# A minibinder on the strands of a Mesorhizobium solute binding protein

The binder covers a surface made mostly of β-strands, where hydrophobic side chains lie among asparagines, serines and threonines, with loops at the edges. This surface belongs to the target, a transferrin-binding protein-like solute binding protein from Mesorhizobium. The 78-residue minibinder meets it with two helices joined by a loop.

Target sequence: MSATFEGKPWTASFTLAQTMQMGGKPMLNLSGTEQGFPTKTFNSMLALKDPNDLAGSYKLKTGSGANSANFNILDSGAMVGHVRFASGEIVIDKYDAAAKTISGHFSASGKDESGKPEELADGKFSGIQVTAQ

Starting binder: SKSAAEILEEALIEALQNAASVLADAVIEKSEGGVPSEADQEEFKELYKEVVNELIKEVNRLLAEVRKAEAESGGDNN

Co-folded model of the target and the binder:
Amino acid sequence: MSATFEGKPWTASFTLAQTMQMGGKPMLNLSGTEQGFPTKTFNSMLALKDPNDLAGSYKLKTGSGANSANFNILDSGAMVGHVRFASGEIVIDKYDAAAKTISGHFSASGKDESGKPEELADGKFSGIQVTAQ
Amino acid sequence: SKSAAEILEEALIEALQNAASVLADAVIEKSEGGVPSEADQEEFKELYKEVVNELIKEVNRLLAEVRKAEAESGGDNN
């Protein structure tokens, strides 16, 4: 998983993709974390329309029942940055049901805690293993 | 207007995202000066799965409490 954050490359050193039931609703938790100090983690929670075929477009919105995403920056366990994304899209281009892998692209826009505009651009992921809860 | 169930779901999502970030930061700190081992990465994924399961249990318990309270207070509207 990779993207551009604040005009700089962001590359996740490891990723997590997990399907789950939340209040009886099928969800996909998709995240990635870049190594370093501070650490930078992209998190998303996607409302699945079809838990047997994850491919599709997942638009990001604030509010109930929406797809959500954020970007957390931690320094020695302390949150030093937090971006809540209010717009953008996560697209799962391919779901390989036999391998249980996903590949796709994304972009996200929102604001940090100070109201500063922030963006994840040119997001990509390939061959991320999806596990069940 | 948001229901109590919607507020709890949003709180759970935020808690999961924060837990993922904290656990990832801890793994990276343990591996200071190097790449996390495959064993440490697998341990992280197992710990995250356990956190998810515990948080879902707590949310289901709280939802039952909220639904019980709403039934007791909302049973008589004019």

All structures and binding outcomes here are computed predictions, not measurements. Each design makes one or more swaps in the template, meaning the best binder so far.

## 1. Val35Arg

Relative to the template, Val35Arg gives a predicted equivalent binder. Position 35 sits in the binder's loop, where valine and arginine alike only graze target Gln35. The added charge finds no steady partner, and the template keeps valine.

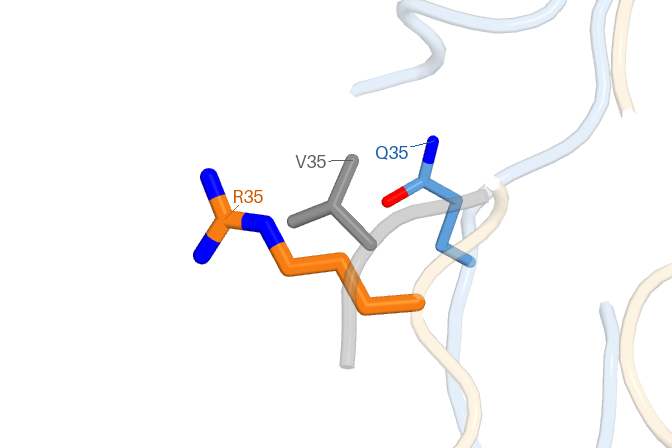
Val35Arg beside target Gln35, with the old side chain in gray, the new one in orange and the target in blue. Here and below, any dashes link polar atoms that lie close in one sampled model; some don't hold up in repeat predictions, and the text doesn't count them.

## 2. Glu14Asp

In a word, the prediction for Glu14Asp is neutral. Glutamate at this helix 1 position forms a salt bridge with target Arg84, and aspartate does too, despite being one methylene shorter. The pairing seems to tolerate either reach. Glutamate stays.

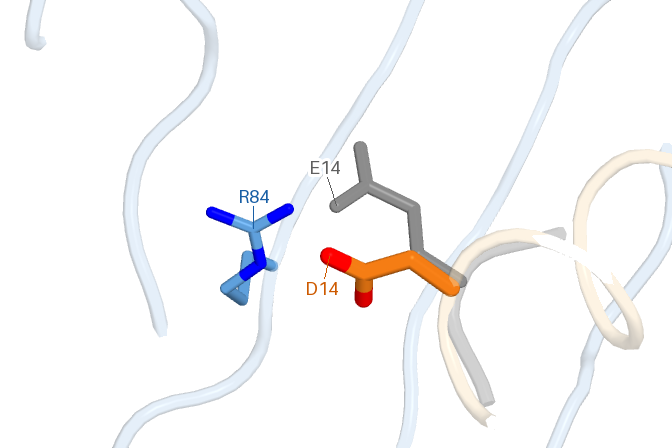
Glu14Asp with target Arg84.

## 3. Ala24Ser

With Ala24Ser, predicted affinity is maintained. Alanine on helix 1 rests against target Phe14 and Thr33. Serine is small enough to do the same and adds a hydrogen bond to Thr33, while binder Gln17 gains one to the backbone of target Ser68. These bonds may only repay the cost of taking polar groups out of water. The swap is not kept.

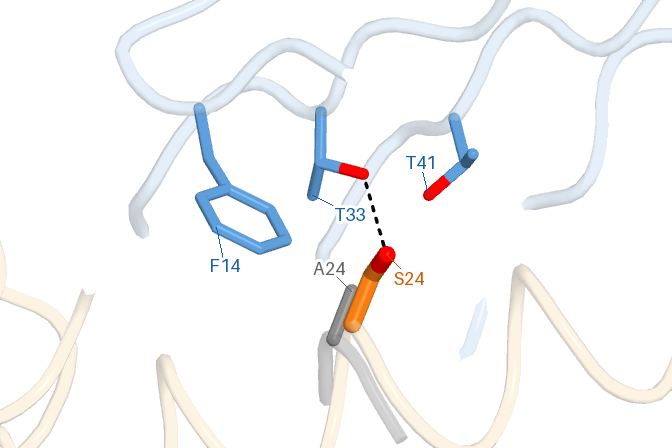
Ala24Ser among target Phe14, Thr33 and Thr41.

## 4. Glu10Leu

The Glu10Leu variant is modelled as affinity-preserving. On helix 1, glutamate's hydrogen bond to the backbone of target Ser64 gives way to leucine's contact with target Gly63. Binder Glu9 picks up a hydrogen bond to Ser64, which may compensate. The template is unchanged.

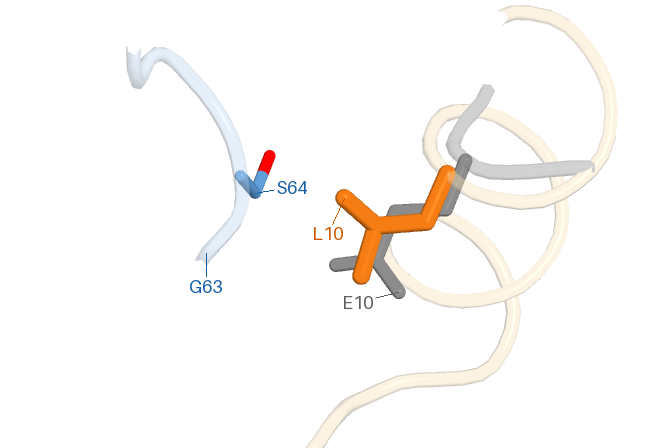
Glu10Leu near target Gly63 and Ser64.

## 5. Glu10Tyr, Gln17Glu, Asn18Leu and Ile56His

Swapping in Glu10Tyr, Gln17Glu, Asn18Leu and Ile56His together leaves computed binding about as it is. On binder helix 1, Glu17 keeps glutamine's contacts with target Asn43 and Asn70, adding a hydrogen bond to Ser68 and a salt bridge with Arg84. Binder Tyr10 and Leu18, however, give up the hydrogen bonds to target Ser64 and Asn72, respectively, and make little contact in return.

On helix 2, binder His56 lies against target Gln21 and bonds to its backbone, where isoleucine hardly reaches, and binder Val52 meets target Gln133. Gains and losses may cancel, though the individual effects cannot be separated here. The set is not carried forward.

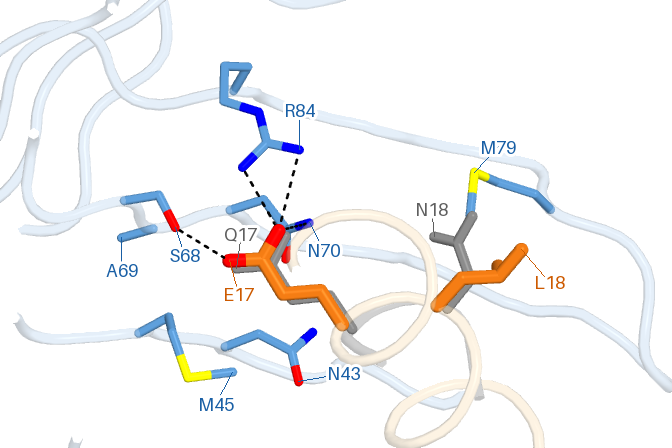
Gln17Glu and Asn18Leu with target Asn43, Met45, Ser68, Ala69, Asn70, Met79 and Arg84.

## 6. Glu6Val, Ala24Ser, Asp25Pro and Glu29Gln

When Glu6Val, Ala24Ser, Asp25Pro and Glu29Gln enter the template, predicted binding is weakened. All lie in helix 1. Binder Asp25 hydrogen-bonds to target Thr39 and the Gly77 backbone, whereas proline retains only the contact with target Leu74. Binder Val6 touches target Ser64 without glutamate's hydrogen bond, and binder Gln29 loses the bond to the target's Ser76 backbone.

Binder Ser24 bonds to target Thr33 but leaves Phe14, while binder Lys45 and Val59 gain contacts with target Phe14 and Met22, respectively. Ala24Ser is neutral alone, so suspicion falls on the others. A helix-distorting proline is a plausible cause, but it is not isolated. The template stands.

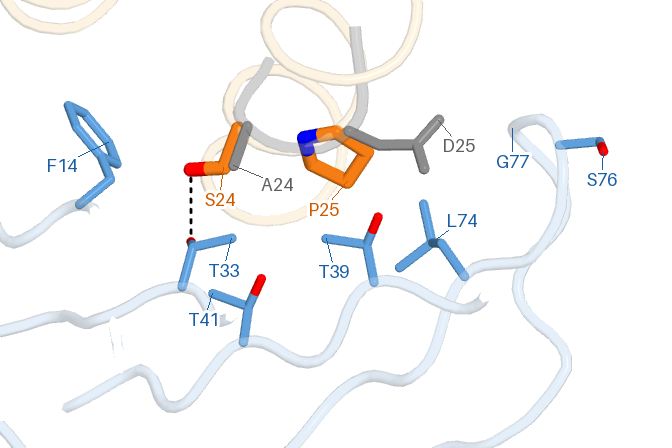
Asp25Pro and Ala24Ser with target Phe14, Thr33, Thr39, Thr41, Leu74, Ser76 and Gly77.

## 7. Gly75Asp

Compared with the template, Gly75Asp is expected to bind about equally well. The position lies near the end of helix 2, and neither residue holds a lasting contact with the target, so the charge probably has little to act on. Glycine stays.

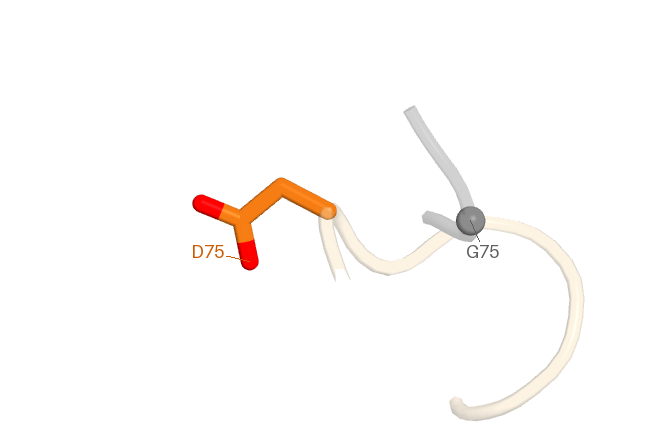
Gly75Asp, with the old binder laid onto the new pose and no target residue near enough to draw.

## 8. Asn53Lys

Summed up in a word, the prediction for Asn53Lys is better. Asparagine on helix 2 hydrogen-bonds to target Gln133, while lysine only brushes it, so the contacts do not explain the gain. Lysine generally suits a helix better than asparagine does, which might contribute. This design becomes the template.

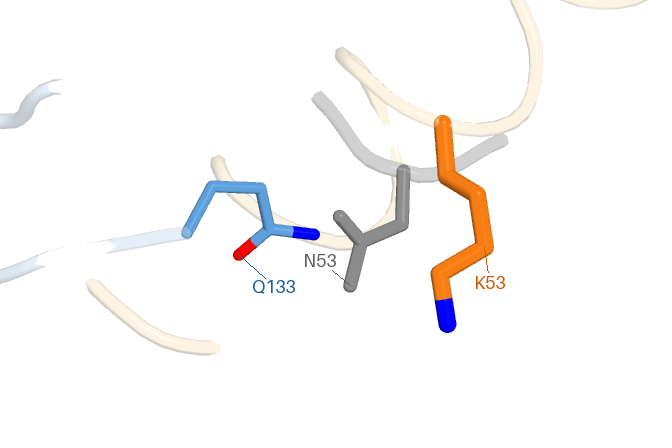
Asn53Lys beside target Gln133.

## 9. Gln17Met

With Gln17Met, predicted affinity improves. In the current template, this helix 1 glutamine lies against target Asn43 and Asn70 and hydrogen-bonds to Ser68 and Asn70. Methionine gives up those side-chain bonds but keeps the packing and a bond from its own backbone to Asn43. It also spreads onto target Ser44, Met45, Ser68 and Ala69.

The likely lesson is that filling this patch with a flexible, nonpolar side chain is worth more than glutamine's polar contacts. The swap is carried forward.

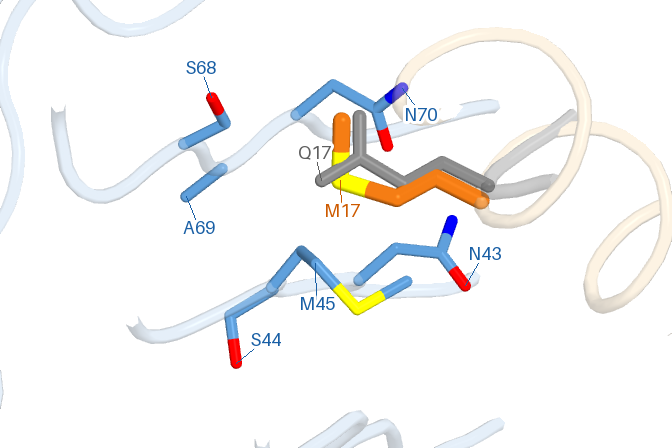
Gln17Met among target Asn43, Ser44, Met45, Ser68, Ala69 and Asn70.

## 10. Glu14Asp

On the updated template, the Glu14Asp variant is computed to preserve affinity. Here glutamate hydrogen-bonds to target Asn70 and His82 as well as pairing with Arg84. The shorter aspartate holds only the salt bridge, suggesting that the extra bonds add little. Glutamate is retained.

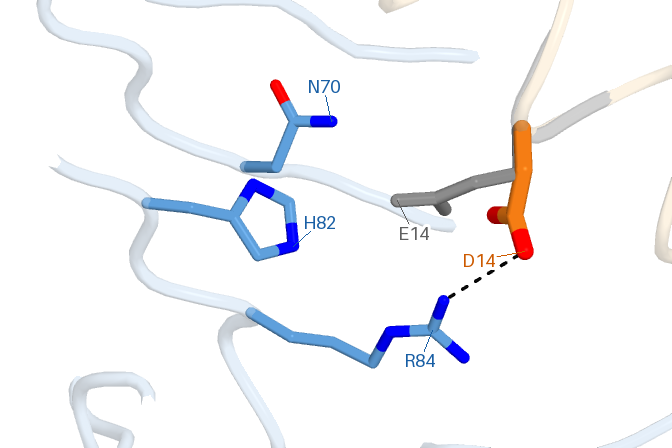
Glu14Asp with target Asn70, His82 and Arg84.

## 11. Ser21Ala

Ser21Ala in the binder leaves predicted binding essentially unchanged. Both residues fit against target Thr41 and Asn72 from helix 1, but alanine lacks serine's hydrogen bonds to target Asn43 and Asn72. Binder Ile28 also loses contact with target Thr39. A compact fit may matter more here than the hydroxyl. The template keeps serine.

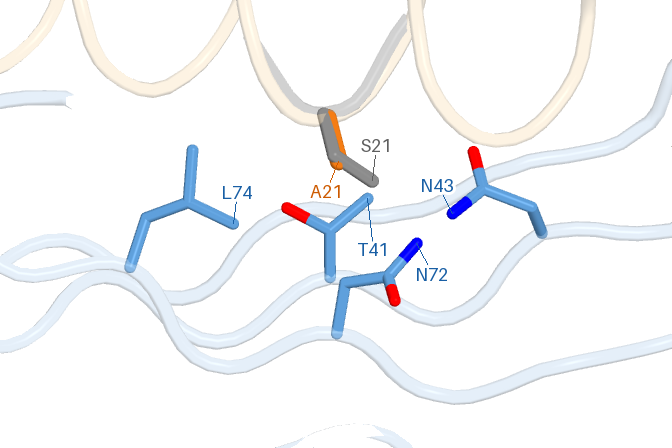
Ser21Ala with target Thr41, Asn43, Asn72 and Leu74.

## 12. Val59Tyr

When Val59Tyr is introduced into the template, modelled binding improves. Valine on helix 2 scarcely reaches target Met22, whereas tyrosine settles against it. Aromatic rings pair well with methionine's polarizable side chain, and this plausibly outweighs the lost contact between binder Val22 and target Leu74. The swap joins the template.

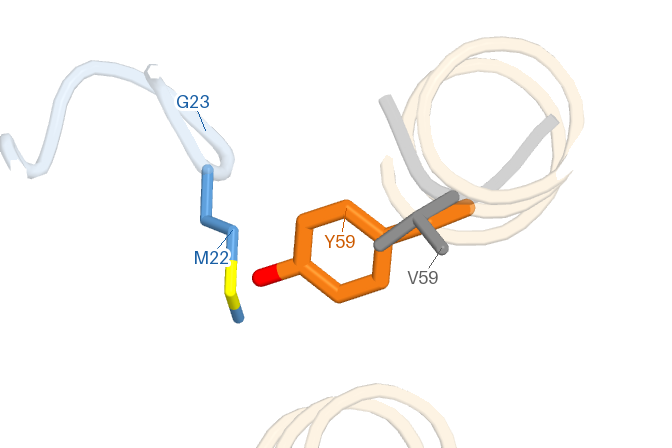
Val59Tyr near target Met22 and Gly23.

## 13. Ile56Val

Relative to the template, Ile56Val makes an equivalent binder in the prediction. Isoleucine on helix 2 leans on target Met20. The smaller valine loses that contact and just skims target Gln21, so the Met20 contact from this position seems dispensable. The swap is not adopted.

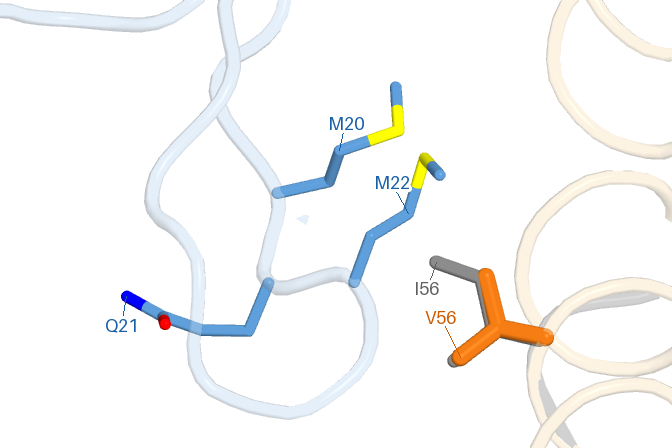
Ile56Val with target Met20, Gln21 and Met22.

## 14. Ile56Gln

The word for the predicted effect of Ile56Gln is neutral. Glutamine exchanges isoleucine's hydrophobic contact with target Met20 for a hydrogen bond to the backbone of target Gln21. The trade appears even, suggesting that the position accepts polar and nonpolar side chains. The template is unchanged.

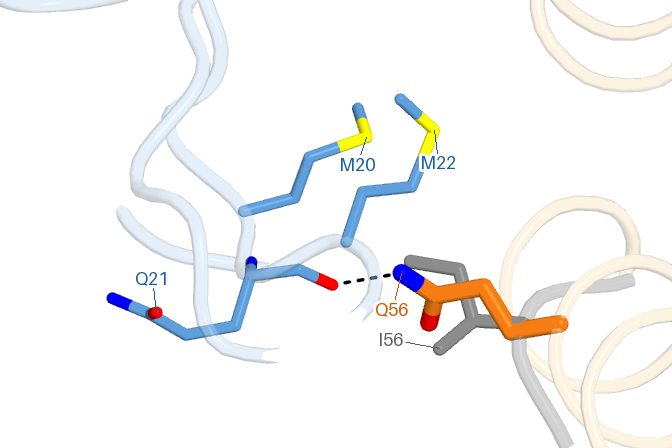
Ile56Gln with target Met20, Gln21 and Met22.

## 15. Glu14Pro

With Glu14Pro, predicted affinity worsens sharply. The salt bridge with target Arg84 disappears, and proline makes no stable contact in its place. The binder's loop also changes: Gly33 loses its backbone bond to target Gly36, binder Val35 leaves target Ser13, and binder Pro36 meets target Gln35.

Aspartate, which is tolerated here, keeps both the charge and the backbone NH that a helix needs. Proline removes both, and the distant changes hint that a distorted helix 1 shifts the binder's seating. The swap is dropped.

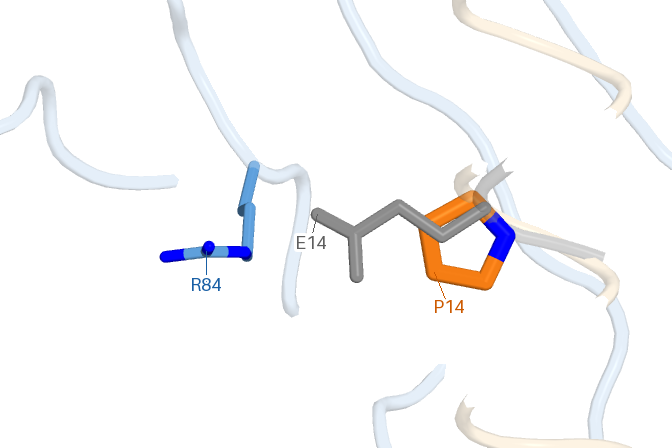
Glu14Pro with target Arg84.

## 16. Met17Tyr, Ile28Val, Val52Ser and Ile56Val

The variant combining Met17Tyr, Ile28Val, Val52Ser and Ile56Val is predicted to be affinity-enhancing. Binder Tyr17 covers the same patch as methionine. It loses the backbone bond to target Asn43 but hydrogen-bonds to the backbones of target Met45 and Ser68 and to the Ser68 side chain. Further along helix 1, binder Val28 stays on target Phe14 and Gln35 and exchanges Thr39 for Gly36.

On helix 2, binder Ser52 replaces valine's packing against target Met20 and Gln133 with hydrogen bonds to Gln18 and Gln133, while binder Val56 largely withdraws from Met20. Elsewhere, binder Ser21 and Val22 gain contact with target Leu74, as does binder Lys53 with target Gln133. Binder Glu10 and Asn18 lose their hydrogen bonds to the target.

Tyrosine's mix of bulk and hydrogen bonding is an attractive explanation, but only Ile56Val is tested alone, with a neutral result, so the credit belongs to the set. All four swaps are kept.

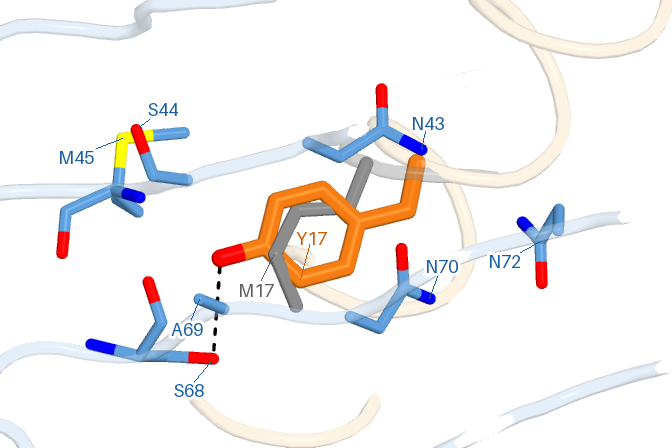
Met17Tyr among target Asn43, Ser44, Met45, Ser68, Ala69, Asn70 and Asn72.

## The resulting binder

Design 16 is the best overall. It ranks far above the start in predicted binding, and its interface is modelled with confidence. It differs from the start by Gln17Tyr, Ile28Val, Val52Ser, Asn53Lys, Ile56Val and Val59Tyr.

Final binder: SKSAAEILEEALIEALYNAASVLADAVVEKSEGGVPSEADQEEFKELYKEVSKELVKEYNRLLAEVRKAEAESGGDNN

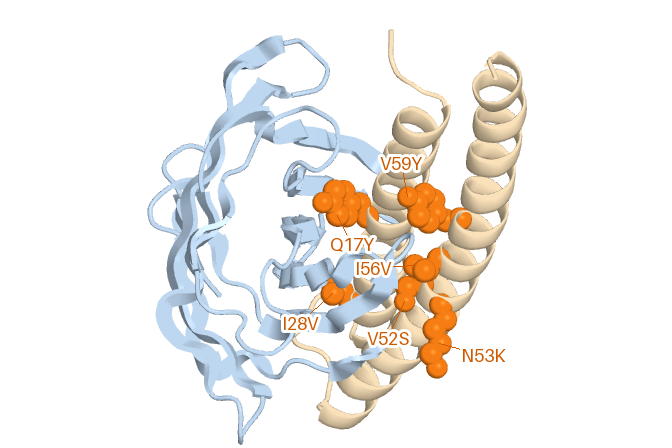
The whole final complex, with the target in pale blue, the binder in pale orange and the side chains that differ from the start as orange spheres.

## What this target wants

The predictions favor a large side chain at binder position 17 that covers target Asn43 to Met45 and Ser68 to Asn70. Methionine helps on its own, and tyrosine adds hydrogen bonds in the best combination. They also favor tyrosine at binder position 59 against target Met22, and lysine over asparagine at 53, for reasons the contacts leave open.

The rest of the modelled interface is less directly tested. Binder Leu12 and Ile13 supply hydrophobic contact with target Met22, and binder Tyr48 with target Leu16. Binder Ala24, Val27, Val28 and Phe44 gather around target Phe14. Polar links run from binder Glu9 to target Lys25, from binder Asp25 and Glu29 to the target's Ser76–Gly77 loop, and from binder Ser52 to target Gln18 and Gln133.

Alanine or serine serves at binder positions 21 and 24, and either acid at 14, while 10, 35, 56 and 75 tolerate the swaps tried. An extra hydrogen bond does not by itself promise stronger predicted binding. The main thing to avoid is proline within helix 1, clearly at position 14 and possibly at 25.